# Designing a minibinder for 2-hydroxychromene-2-carboxylate isomerase

The target was 2-hydroxychromene-2-carboxylate isomerase from Alphaproteobacteria.

Target sequence: MSKTVDFIFDFASPNAYLVHKIVPEIEARTGASFNYIPCLLGGIFKATGNQAPMIAFGDIKNKPEYEALEMQRFIARHNLTDFKMNPHFPVISLMLVRGALVAERDGYLMKYIDAMVDAMWEQGLKLDDPEVLHKAYADAGFDADKIMTDMSDDAIKAKLMENTNAAVARGAFGIPTFFVGDEIFFGKERLGQVEDMLA

Starting binder sequence: DDDEDRKRKIKEMAKEFEKLMDRLEKELEELFDSNDNADFVELIELAMKFLKELKRLFKEFGFNPKDQLRFLQKFAYEADFLLFEIQN

Every structure and outcome here was predicted by computation, and none was confirmed by experiment.

## The binder's C-terminus and the loop before helix 2

The first variant put lysine in place of Glu85 in helix 3 and glutamine in place of the terminal Asn88. Glu85 had no lasting contact with the target, while Asn88 lay against target Met161. Applied to this binder, the pair was predicted to be neutral for binding. Lys85 found no partner, and Gln88, a slightly longer amide, kept the same contact. The starting design remained the parent sequence, the best design so far and the basis of the next variant.

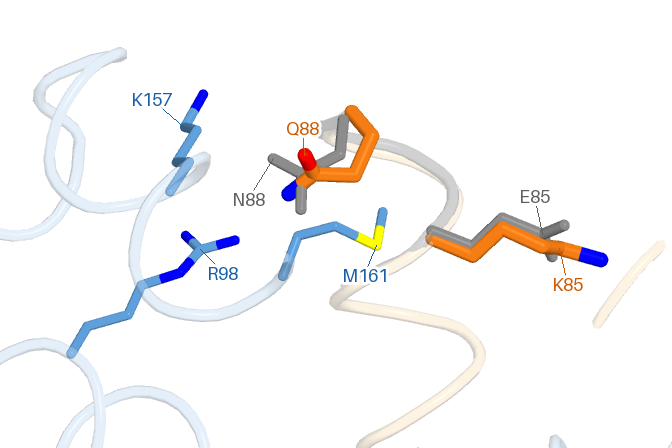
Glutamine in place of Asn88 and lysine in place of Glu85, with old side chains in gray, new ones in orange, and target Arg98, Lys157 and Met161 in blue. Throughout, dashed lines are the polar contacts of just the one model drawn; the text goes by what most predictions agree on, which may be fewer bonds.

Next came isoleucine in place of Ala38, a loop residue with no regular partner on the target. In predicted binding, this variant was unchanged. Ile38 did not engage the target either, so its added hydrophobic surface probably went unused.

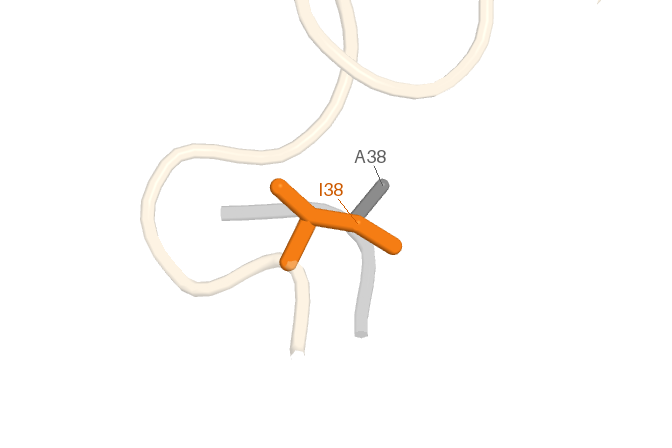
Isoleucine in place of Ala38, with no target residue near enough to be drawn.

## The helices facing target residues 89 to 94

Leucine in place of Met48 was combined with asparagine in place of Asp80. Met48, in helix 2, touched target Ile92 and Asp128. Asp80, in helix 3, sat against target Leu40, Ile92 and Ser93, hydrogen bonding to the Ser93 side chain and the backbone of Ser93 and Leu94. With these mutations, the computed affinity fell sharply. The variant could not be placed reliably on the target. This particular parent sequence may have needed one or both original side chains to hold its position, but there were no trustworthy contacts to show how.

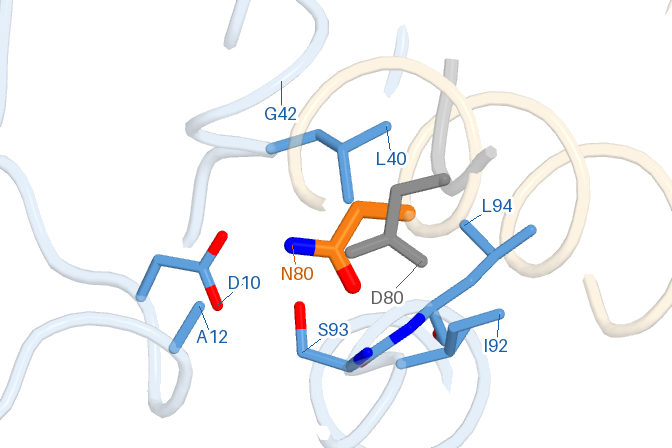
Asparagine in place of Asp80, overlaid on the earlier design's pose, near target Leu40, Ile92, Ser93 and Leu94.

Another variant carried glutamine in place of Leu51 in helix 2 and methionine in place of Leu83 in helix 3. The leucines had touched target Pro90 and Ile92, respectively. In the model, the pair appeared to leave the binder better at binding, and this variant became the parent sequence. Gln51 only grazed target Pro90 and Lys126, Met83 settled against target Leu94, and binder Lys66 lost its salt bridge to target Glu65. Flexible methionine may have fitted the hydrophobic surface more comfortably, although neither mutation was tested alone.

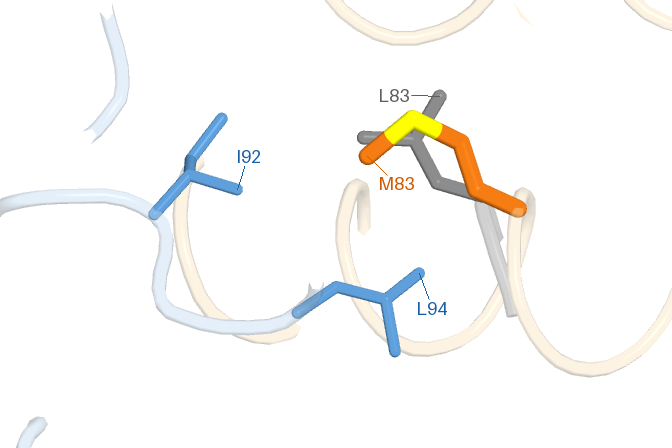
Methionine in place of Leu83, beside target Ile92 and Leu94.

## The loop leading into helix 2

Serine was tried in place of Asp39, which made no persistent contact with the target. When it was introduced into the parent sequence, predicted binding was left essentially unchanged, and the mutation was not kept. Ser39 also lacked a partner, suggesting that the negative charge here mattered little.

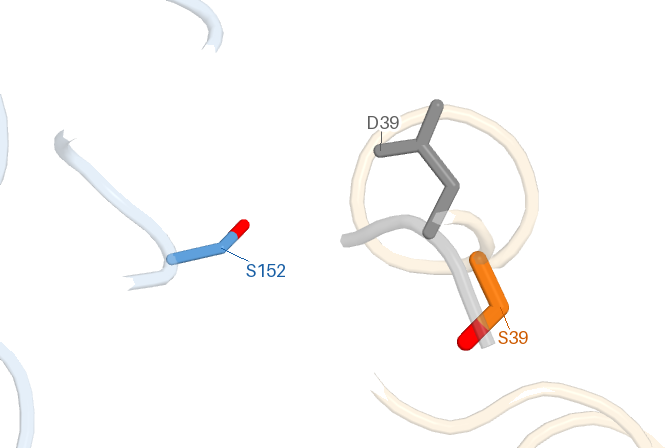
Serine in place of Asp39, near target Ser152.

## Along helix 3

Lysine in place of Leu72 came with tyrosine in place of Phe75. Leu72 had rested on target Pro90, and Phe75 had just brushed target Ile92. Together the mutations were predicted to be highly detrimental to binding, and no dependable arrangement of the complex emerged. A proline ring offers a nonpolar surface with nothing to balance a charge, so lysine was a plausible cause, but the added tyrosine hydroxyl could also have contributed.

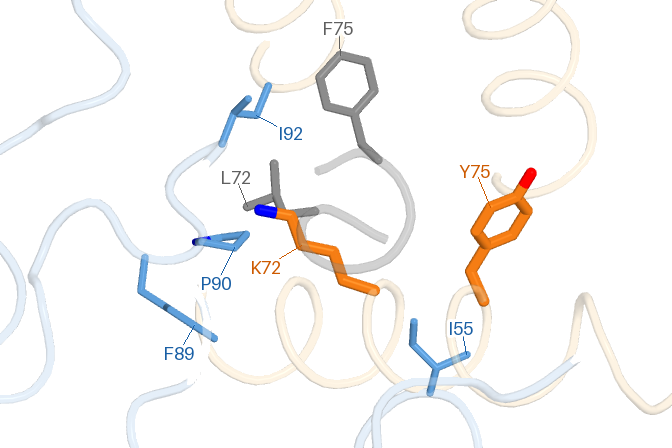
Lysine in place of Leu72 and tyrosine in place of Phe75, overlaid on the earlier design's pose, with target Ile55, Phe89, Pro90 and Ile92.

The following variant had arginine in place of Leu69, which touched target Phe89, and tryptophan in place of Met83, which touched target Leu94. Its modelled binding was severely impaired, and its position on the target was uncertain. Arginine brought charge to a hydrophobic contact, and tryptophan put a large, rigid ring where a flexible chain had been. Either could have disturbed the fit.

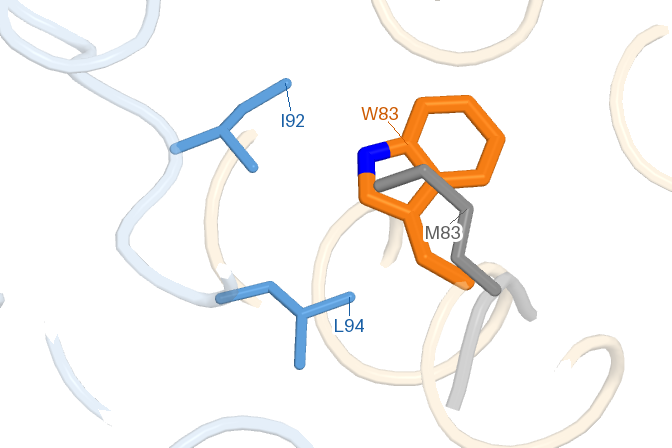
Tryptophan in place of Met83, with target Ile92 and Leu94.

Aspartate then went in place of Phe81, whose ring lay against target Lys46. With this mutation, the expected affinity stayed about where it was, and the parent sequence was retained. Asp81 still touched that lysine but formed no salt bridge with it. The aromatic ring was apparently dispensable, and merely placing opposite charges near each other brought no evident gain.

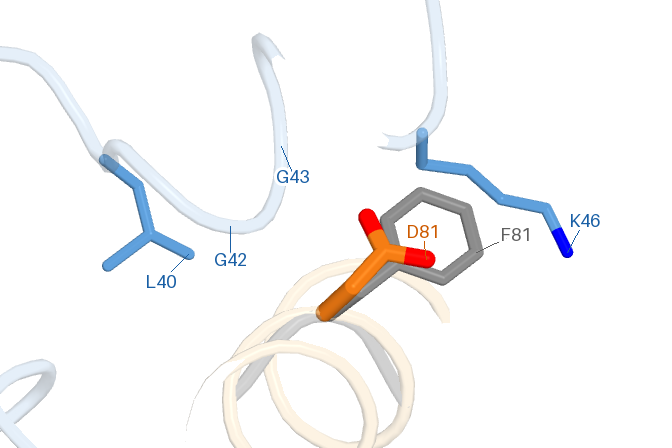
Aspartate in place of Phe81, near target Leu40, Gly42, Gly43 and Lys46.

Leucine in place of Ala76 was paired with tyrosine in place of Met83. Ala76 had sat against target Pro90, and Met83 against target Leu94. In the model, these mutations appeared to leave the binder much worse at binding, with no convincing docked structure. Both enlarged a side chain that already reached the target, so crowding was a reasonable explanation, though it could not be assigned to either position.

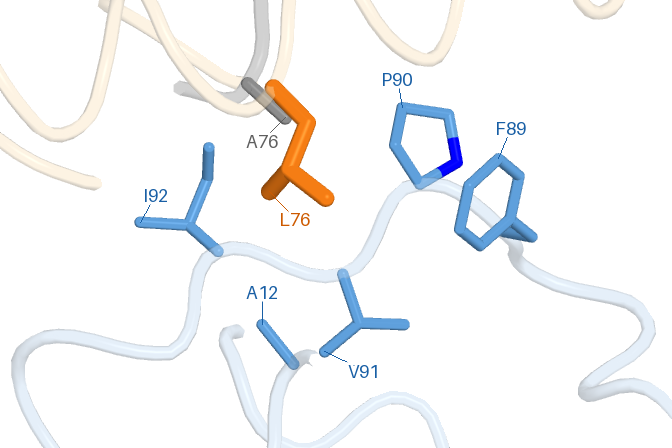
Leucine in place of Ala76, with target Ala12, Phe89, Pro90, Val91 and Ile92.

## Helix 1 and the start of helix 2

In helix 1, isoleucine was put in place of Leu20, which had no stable contact with the target. When it entered the parent sequence, computed binding remained much the same, and it was not carried forward. Ile20 likewise stayed out of the interface. Elsewhere, binder Arg70 gained a hydrogen bond to the backbone of target Ile55, without apparent benefit.

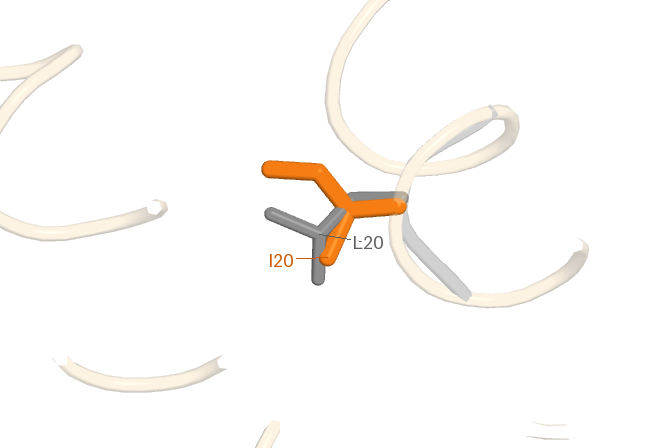
Isoleucine in place of Leu20, with no target residue close enough to appear.

In helix 2, aspartate went in place of Phe40, whose ring touched target Leu94, Met95, Arg98 and Met151. This mutation was predicted to be beneficial for binding, and it joined Gln51 and Met83 in the parent sequence. Asp40 formed a salt bridge with target Arg98, stayed against target Met151, and hydrogen bonded through its own backbone to target Ser152. These polar interactions probably outweighed the lost hydrophobic contacts. A largely nonpolar patch could thus favor a charged residue when a complementary charge lay within reach.

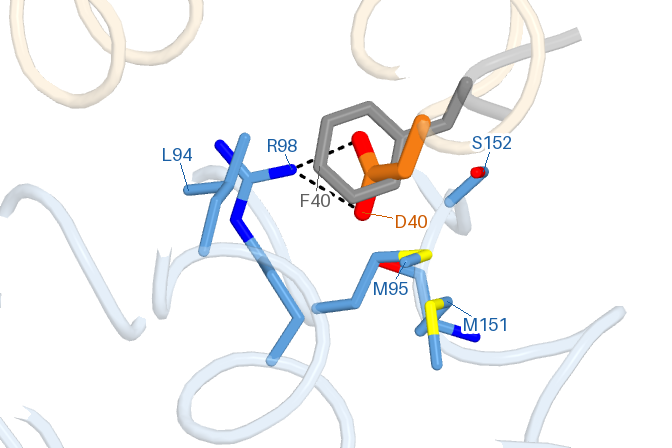
Aspartate in place of Phe40, among target Leu94, Met95, Arg98, Met151 and Ser152.

## The C-terminal end of helix 3

Leucine in place of Phe81 was tested with serine in place of Gln87. Phe81 touched target Lys46, while Gln87 hydrogen bonded to target Arg98 and leaned on target Lys157. As far as predicted binding went, the variant was unchanged, and neither mutation was kept. Both smaller residues preserved those interactions, which probably explained the tolerance. Binder Ile44 and Phe84 also picked up contacts with target Pro130 and Leu94, respectively, and binder Asn88 gained a hydrogen bond to target Arg98.

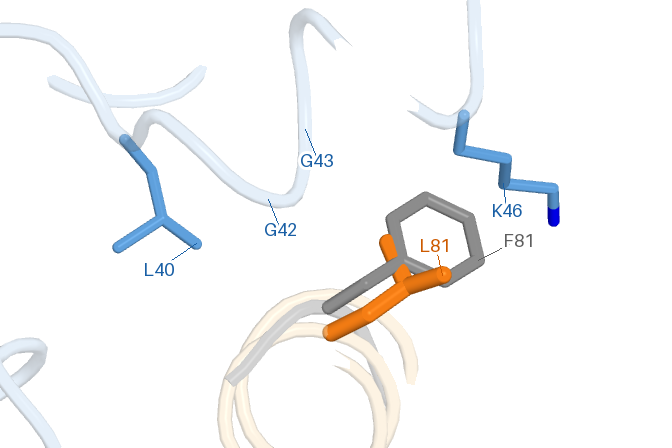
Leucine in place of Phe81, near target Leu40, Gly42, Gly43 and Lys46.

Glutamine in place of Asn88 was then tried alone, at the terminal contact with target Met161. With this mutation, the modelled affinity held level, so asparagine stayed. Gln88 touched the same methionine, as it had in the first variant, suggesting that either length of amide served here.

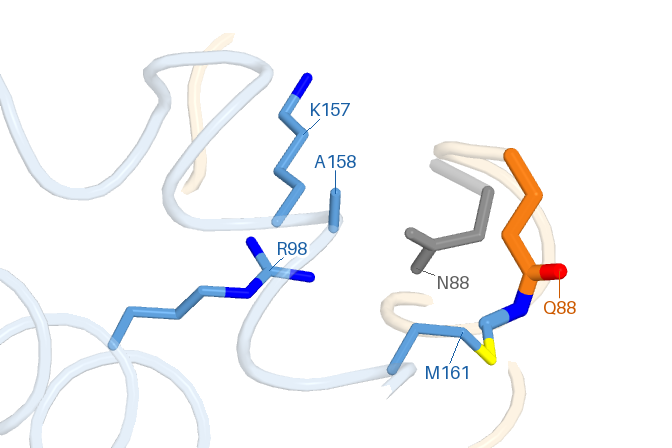
Glutamine in place of Asn88, with target Arg98, Lys157, Ala158 and Met161.

## The central face of helix 3 and neighboring helix 2

The next variant placed isoleucine in place of Gln73 and leucine in place of Phe84. Gln73 had touched target Phe89 and Pro90, and Phe84 had touched target Leu40, Leu160, Met161 and Thr164. In the model, the pair appeared to make the binder better at binding, and both passed into the parent sequence. Ile73 kept its predecessor's contacts and added target Met54 and Ile55, while Leu84 kept all but target Thr164. A hydrophobic side chain plausibly suited the nonpolar cluster around position 73 better than an amide did, but the smaller residue at 84 might also have been responsible.

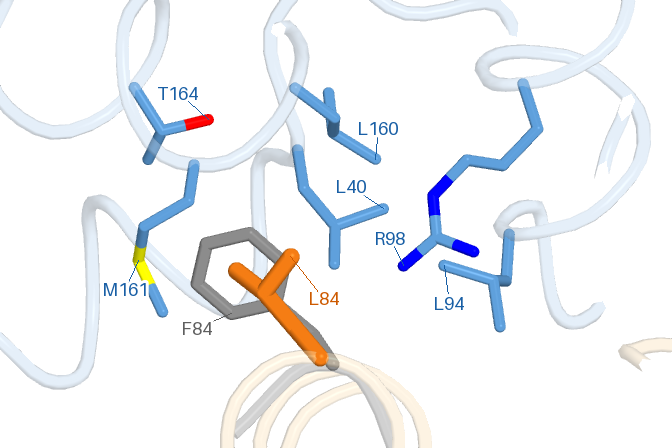
Leucine in place of Phe84, with target Leu40, Leu94, Arg98, Leu160, Met161 and Thr164.

Leucine was then put in place of Ile73, amid target Met54, Ile55, Phe89 and Pro90. When it was introduced, predicted binding was essentially unaltered, and isoleucine was retained. Leu73 met the same residues, so the branching of the side chain seemed unimportant. Binder Lys66 and Lys74 gained contacts with target Gly58 and Ile55, respectively, and binder Asn88 hydrogen bonded to the backbone of target Ala158, while binder Leu69 lost touch with target Met54.

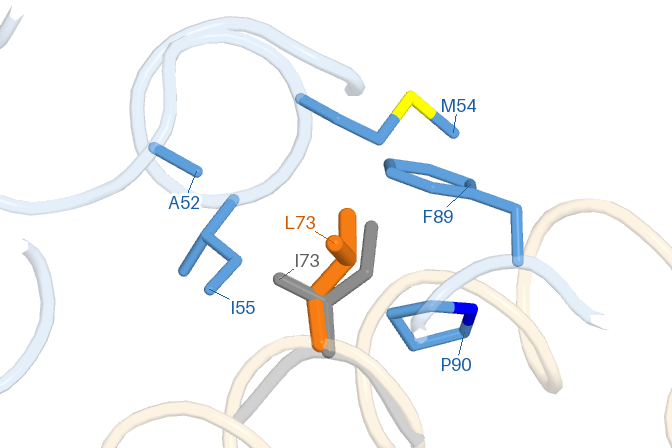
Leucine in place of Ile73, among target Ala52, Met54, Ile55, Phe89 and Pro90.

Tyrosine in place of Ala76 came with tryptophan in place of Asp80. Ala76 rested on target Pro90, while Asp80 touched target Leu40 and Leu94 and hydrogen bonded to target Ser93 and Leu94. Applied to this binder, the pair was predicted to be strongly detrimental to binding. Tyr76 spread over target Pro90, Val91 and Ile92, and Trp80 over target Leu40, Ile92, Ser93 and Leu94. However, the hydrogen bonds at position 80 disappeared, and binder Leu84 lost contact with target Leu160. Broader contact apparently could not make up for the missing bonds, the added bulk, or both.

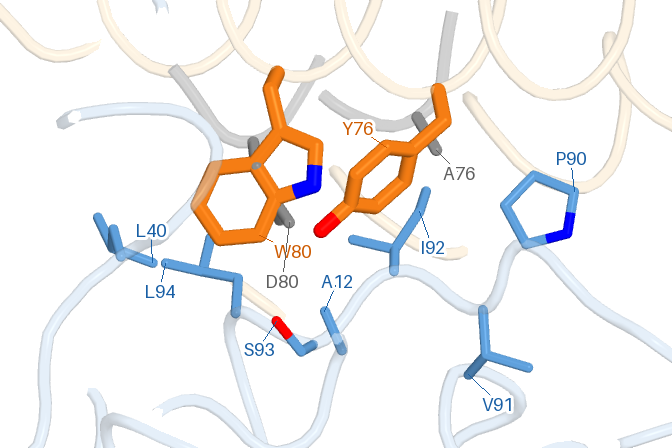
Tryptophan in place of Asp80 and tyrosine in place of Ala76, with target Leu40 and the stretch from Pro90 to Leu94.

Leucine in place of Met48 and asparagine in place of Asp80 were tried again in the current parent sequence. Met48 now touched target Asp129, and Asp80 held its hydrogen bonds to target Ser93 and Leu94. In computed binding, the variant was unchanged, and it was not adopted. Leu48 touched target Asp128. Asn80 lay against target Leu40 and bonded to the target's Ser93 side chain and Leu94 backbone, though no longer to the Ser93 backbone. Its amide could evidently do part of the carboxylate's work. The same pair had caused a large predicted loss in the starting design, so the intervening mutations may have made the interface more tolerant.

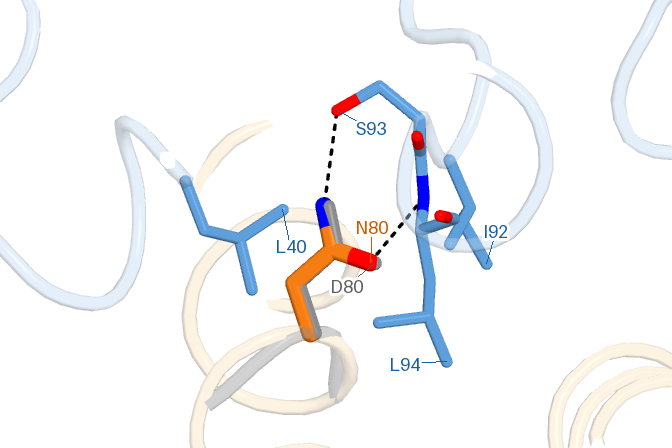
Asparagine in place of Asp80, with target Leu40, Ile92, Ser93 and Leu94.

## The interface as a whole

The best design carried Asp40, Gln51, Ile73, Met83 and Leu84. Its predicted binding was far better than that of the starting design, and its interface was modelled with confidence.

Final binder sequence: DDDEDRKRKIKEMAKEFEKLMDRLEKELEELFDSNDNADDVELIELAMKFQKELKRLFKEFGFNPKDQLRFLIKFAYEADFLMLEIQN

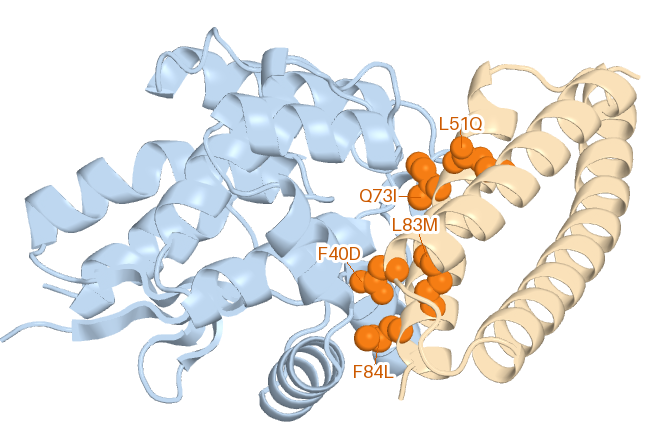
The final complex, with the target in pale blue, the binder in pale orange, and side chains that differ from the start as orange spheres.

The predictions favored a binder whose helix 3 presented moderately sized hydrophobic side chains. Binder Leu69, Leu72 and Ile73 covered the patch formed by target Met54, Ile55, Phe89 and Pro90, with leucine serving about as well at 73 and a small alanine alongside at 76. Further along, binder Met83 met target Leu94, and binder Leu84 met target Leu40, Leu160 and Met161. Binder Tyr77 lay against target Leu41, Gly42 and Phe45, and binder Arg6 and Arg70 formed salt bridges with target Asp59, but these positions were never varied.

Among polar contacts, the predictions favored aspartate at binder position 40, paired with target Arg98, and a compact hydrogen bond acceptor at 80, facing target Ser93 and Leu94. Aspartate was the safer choice at 80, since asparagine, paired with Leu48, was tolerated only in the later background. The mutations tried at binder positions 20, 38, 39, 81, 85, 87 and 88 made little difference. The models argued against positive charge at 69 or 72, larger side chains at 76, and bulky aromatic rings at 80 or 83, although each of these warnings came from paired mutations whose separate effects remained unknown.